Q: How can a helical minibinder cover greasy side chains while satisfying the charges and exposed backbone around them? That is the problem at this loop-rich site on AmpD, a bacterial 1,6-anhydro-N-acetylmuramyl-L-alanine amidase.

The target is: MIENHLLACAKQVPSLNYNERPNDKVSLVVIHNISLPPKQFGGDCVEQFFTNQLDFGTHPYFQTLIGIEVSAHLFIKRGGEVIQFVPFNKRAWHAGQSNFKGKENCNDFSIGIELEGGDDIEYTDRQYQALNDSIKALKSQYLITDIVGHSDIAPGRKTDPGDTFNWSKIK

The starting binder is: MKLDLEGDSLEEIAEKVAKAIMEFNEDYLEGKSPEEREKVYEKIKEEIKKNKVVVEKFIKEGGFEILRKYLNQ

A: Each candidate is compared with the incumbent, the best design so far. All structures and changes in binding here are computed, not measured.

Q: In binder helix 1, N25 hydrogen-bonds to the backbone of target T64 and rests against target I68. What does N25Y do?

A: It is predicted to destabilize the complex. No reliable pose emerges, so the new contacts are unknown. Tyrosine may be too long to reproduce asparagine's backbone hydrogen bond.

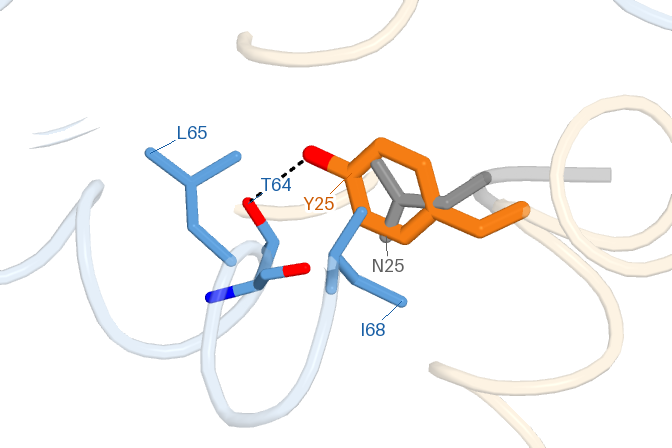
N25Y near target T64, L65 and I68, with the old side chain gray, the new one orange and target residues blue. Dashes in these pictures mark polar contacts in a single prediction; the description keeps to bonds found in a majority of the models.

Q: E30 in helix 1 touches the target's Q97, and K43 in helix 2 forms a salt bridge with its E69. What about E30L/K43Y?

A: That is a predicted loss, with an uncertain pose. Both edits remove a charge beside a polar partner, and either could be responsible.

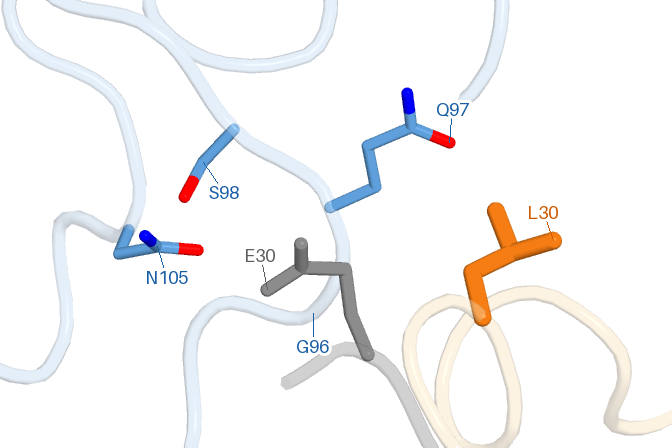
E30L beside target G96, Q97, S98 and N105.

Q: And F24T/D27E in helix 1? F24 lies against target Y61 and T64, while D27 pairs with target R157 and K158.

A: The pair is expected to hurt, and the binder cannot be placed with confidence. Threonine gives up aromatic surface, while glutamate keeps the charge but may carry it too far.

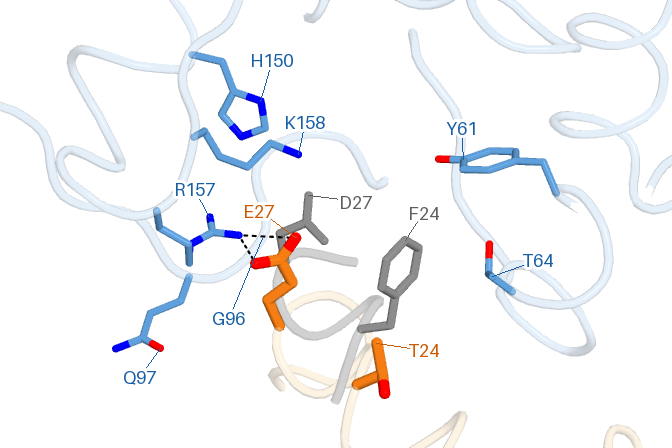
F24T/D27E with target Y61, T64, Q97, R157 and K158.

Q: Suppose the residues facing target Q97 and E69 change differently, as E30A/K43Y.

A: This is a poorer predicted binder, again without a dependable pose. Shrinking residue 30 does not rescue the combination. The shared loss of lysine's salt bridge is a suspect, but both candidates also lose the glutamate.

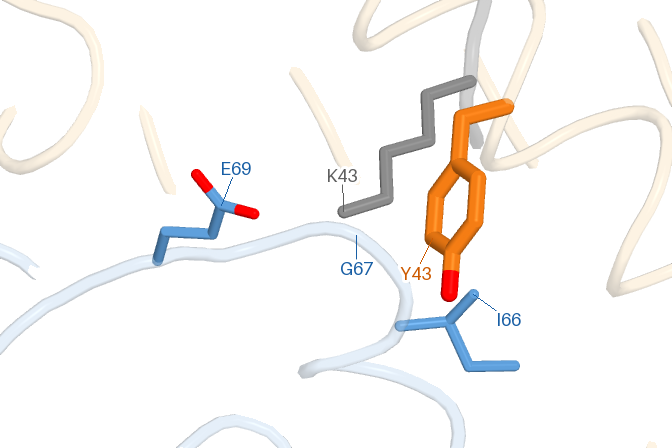
K43Y near target I66, G67 and E69.

Q: Y28 in helix 1 contacts target I68 and V70, and I44 in helix 2 contacts target I66 and G67. How does Y28I/I44T fare?

A: A loss is predicted, and the binding arrangement is unresolved. Threonine may cover that greasy patch less well than isoleucine, though Y28I could contribute too.

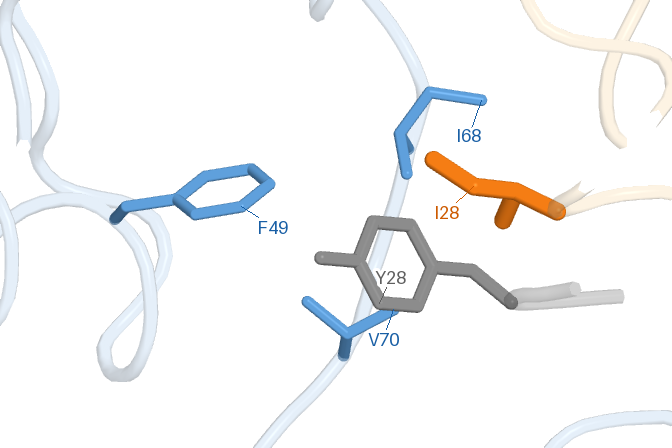
Y28I near target F49, I68 and V70.

Q: F58 in helix 3 leans on target Q63 and hydrogen-bonds to it through the binder's backbone. What happens with F58A?

A: It is predicted to stabilize the complex and becomes the incumbent. A58 only grazes Q63, but binder F64 now meets that residue, I48 reaches target I66, and N51 reaches target F56. Binder Y28 leaves target I68, and K57 stops resting on target G57. Removing the ring probably lets the binder settle differently.

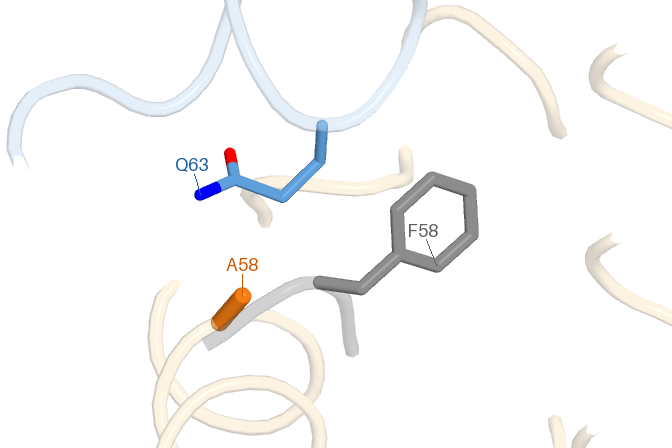
F58A beside target Q63.

Q: What of N25V/I66L? N25 bonds to the target's T64 backbone, and the binder's I66, in helix 4, sits against target Y61 and T64.

A: The predicted loss is large, with no trustworthy pose. Valine's side chain cannot hydrogen-bond, and leucine's different branching may spoil the fit. Their effects cannot be separated.

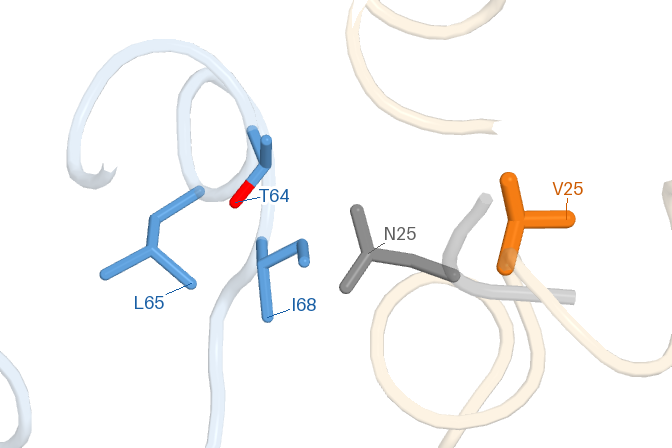
N25V near target T64, L65 and I68.

Q: With F24 touching target T64 and E30 touching target Q97, what does F24H/E30R bring?

A: It is expected to hurt badly, leaving the pose in doubt. Histidine makes a hydrophobic contact more polar, and arginine puts positive charge near target R157. Either might be costly.

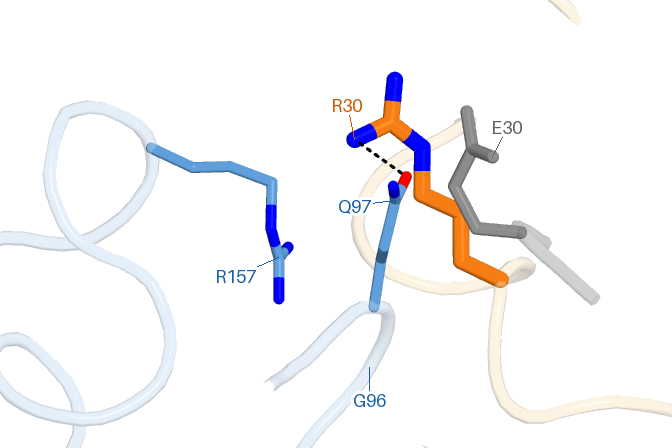
E30R with target G96, Q97 and R157.

Q: N25 still contacts target T64 and I68, whereas G31, in the loop after helix 1, has no steady partner. How about N25H/G31E?

A: This is a better predicted binder and takes over as incumbent. H25 keeps both the T64 backbone hydrogen bond and the I68 contact. E31 adds a salt bridge to target R91 and a hydrogen bond to target N107, although binder D27 loses target R157. The new polar contacts plausibly explain the gain, but neither edit appears alone.

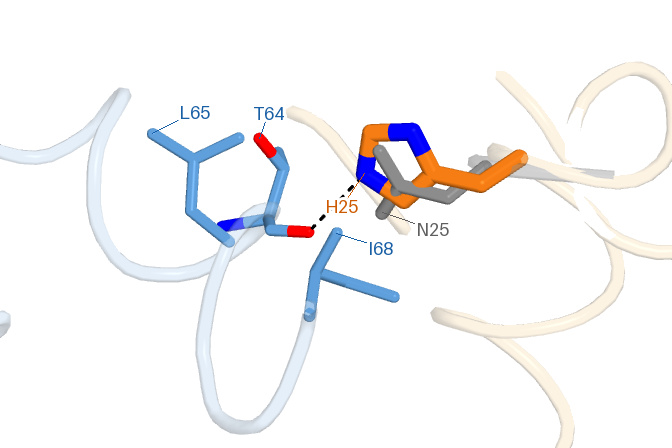
N25H beside target T64, L65 and I68.

Q: In helix 2, K43 now only brushes target G67 and E69, and I48 rests on target I66. What is expected of K43F/I48V?

A: It is predicted to destabilize the complex. F43 lies against G67 and E69, and binder E47 gains contact with G67, but V48 hardly reaches I66. A ring beside a carboxylate may be poor compensation for thinner hydrophobic contact.

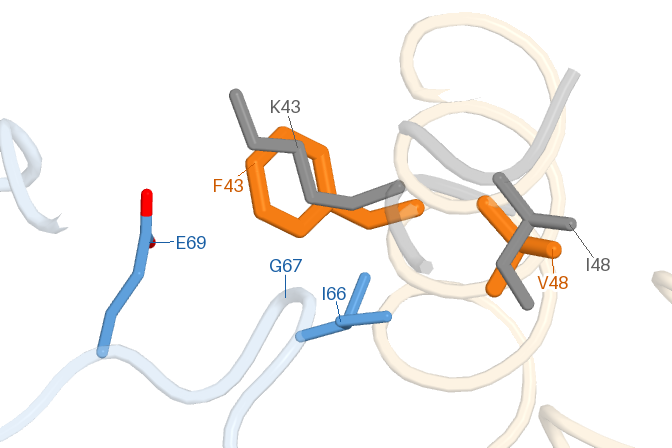
K43F/I48V with target I66, G67 and E69.

Q: Does K43F/V55A behave differently? K43 skims the same target loop, and V55 in helix 3 has no persistent target contact.

A: It is a far poorer predicted binder, with no convincing pose. The old contacts do not explain so large a drop. Alanine might weaken the binder's own packing.

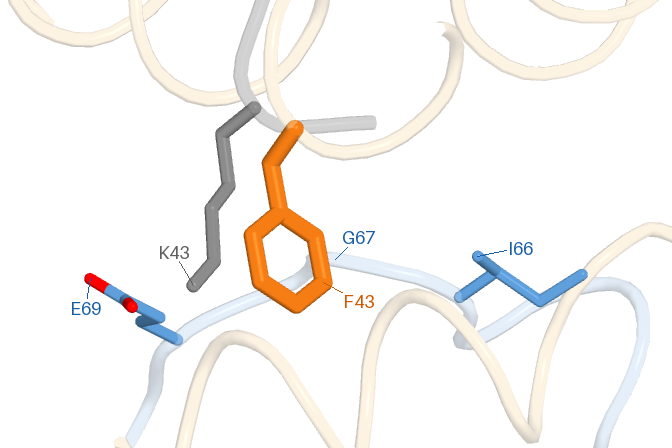
K43F, overlaid on the incumbent's pose, near target I66, G67 and E69.

Q: L67 in helix 4 presses against target T64. What follows from L67V alone?

A: A large predicted loss follows. V67 still touches T64, while binder D27 regains its salt bridge to target R157 and E47 meets target I66. These contacts do not account for the result. Valine is shorter and less suited to helices, so it may support helix 4 poorly.

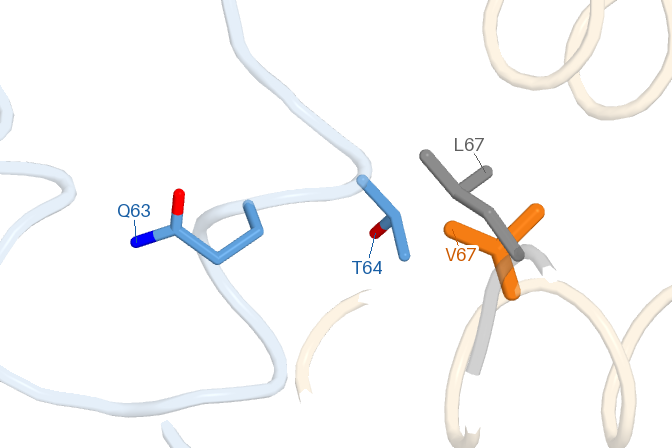
L67V beside target Q63 and T64.

Q: V54 in helix 3 contacts target F56 and G57, and K43 remains at the fringe of target G67 and E69. What about K43F/V54T?

A: That combination is predicted to destabilize the complex severely, and its placement is uncertain. Every candidate with an aromatic residue at 43 has lost ground, which casts suspicion on K43F without isolating it.

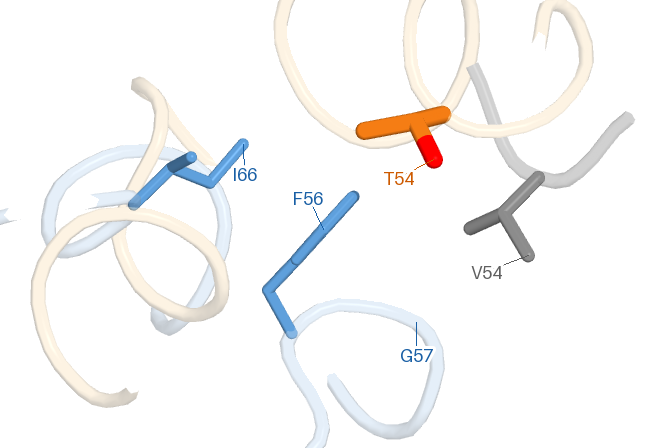
V54T, overlaid on the incumbent's pose, near target F56, G57 and I66.

Q: Y28 now lies against target G96 and K158, and V54 against target F56 and G57. How does Y28T/V54T compare?

A: It gives a predicted gain and becomes the incumbent. T28 only skims target V70 and G96, and T54 keeps the F56 contact. Binder K43 now rests against target E69, and E47 against target I66. Less bulk at 28 may let the helices seat better, though the credit cannot be divided. Threonine at 54 is evidently tolerated in this setting.

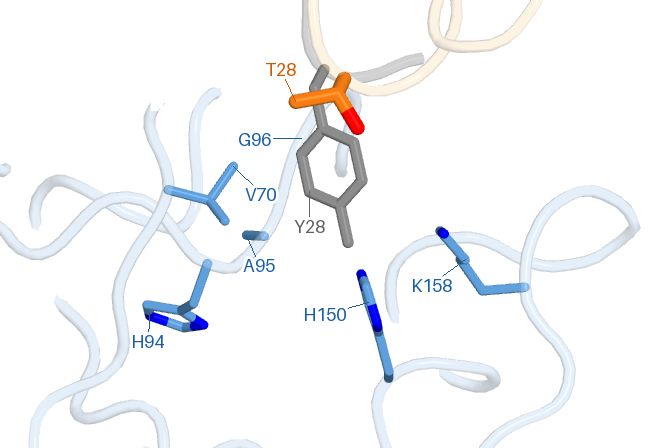
Y28T near target V70, H94, G96 and K158.

Q: R37 in helix 2 has no steady target contact, while V55 now touches target F56. What does R37K/V55A do?

A: It is expected to hurt, so the incumbent stays. Neither new residue holds a target contact. Binder E31 also loses its hydrogen bond to target N107, and K43 no longer rests against target E69. Uncovering F56 may loosen the fit, but R37K could also matter.

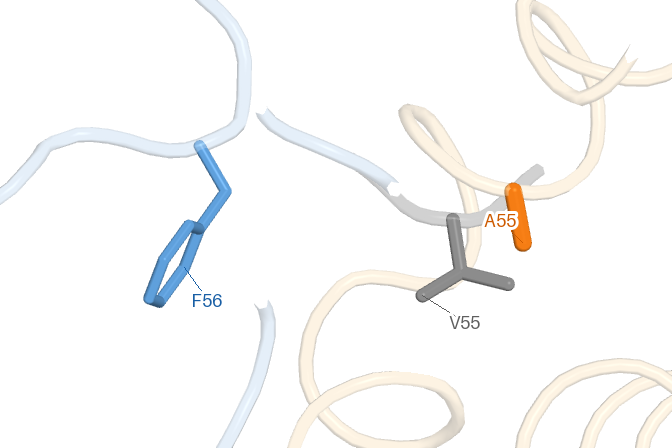
V55A beside target F56.

Q: Which design comes out best overall?

A: The one carrying N25H/Y28T/G31E/V54T/F58A. It is a far better predicted binder than the start, with a confidently modelled interface.

Its sequence is: MKLDLEGDSLEEIAEKVAKAIMEFHEDTLEEKSPEEREKVYEKIKEEIKKNKVTVEKAIKEGGFEILRKYLNQ

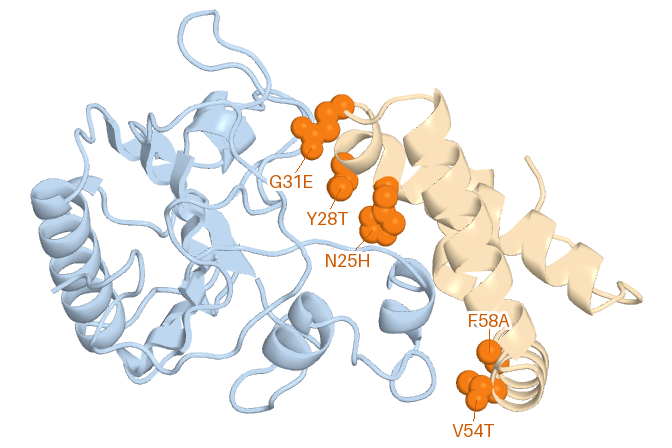
The final complex, with the target pale blue, the binder pale orange and side chains that differ from the start as orange spheres.

Q: What, then, does this target want from a binder?

A: The predictions favor hydrophobic cover for the target's stretch from P60 to I68. Binder I21, F24, I66 and L67 gather around target T64, while I21, I44 and I48 cover target I66. Position 25 suits a compact hydrogen-bond donor, histidine or asparagine, for the T64 backbone. Binder N51, T54 and V55 meet target F56, and F64 meets target Q63.

Around that center, they favor matched polar groups: binder D27 with target R157 and K158, E30 with target Q97, E31 with target R91 and N107, and K43 with target E69. Alanine is preferred to phenylalanine at binder position 58, and threonine works at 28 and 54 together.

The clearest edits to avoid are N25Y and L67V, each predicted to hurt alone. Aromatics at 43, replacements for F24 or E30, and trimming I44, I48 or V55 also look unfavorable, though that evidence comes only from paired edits.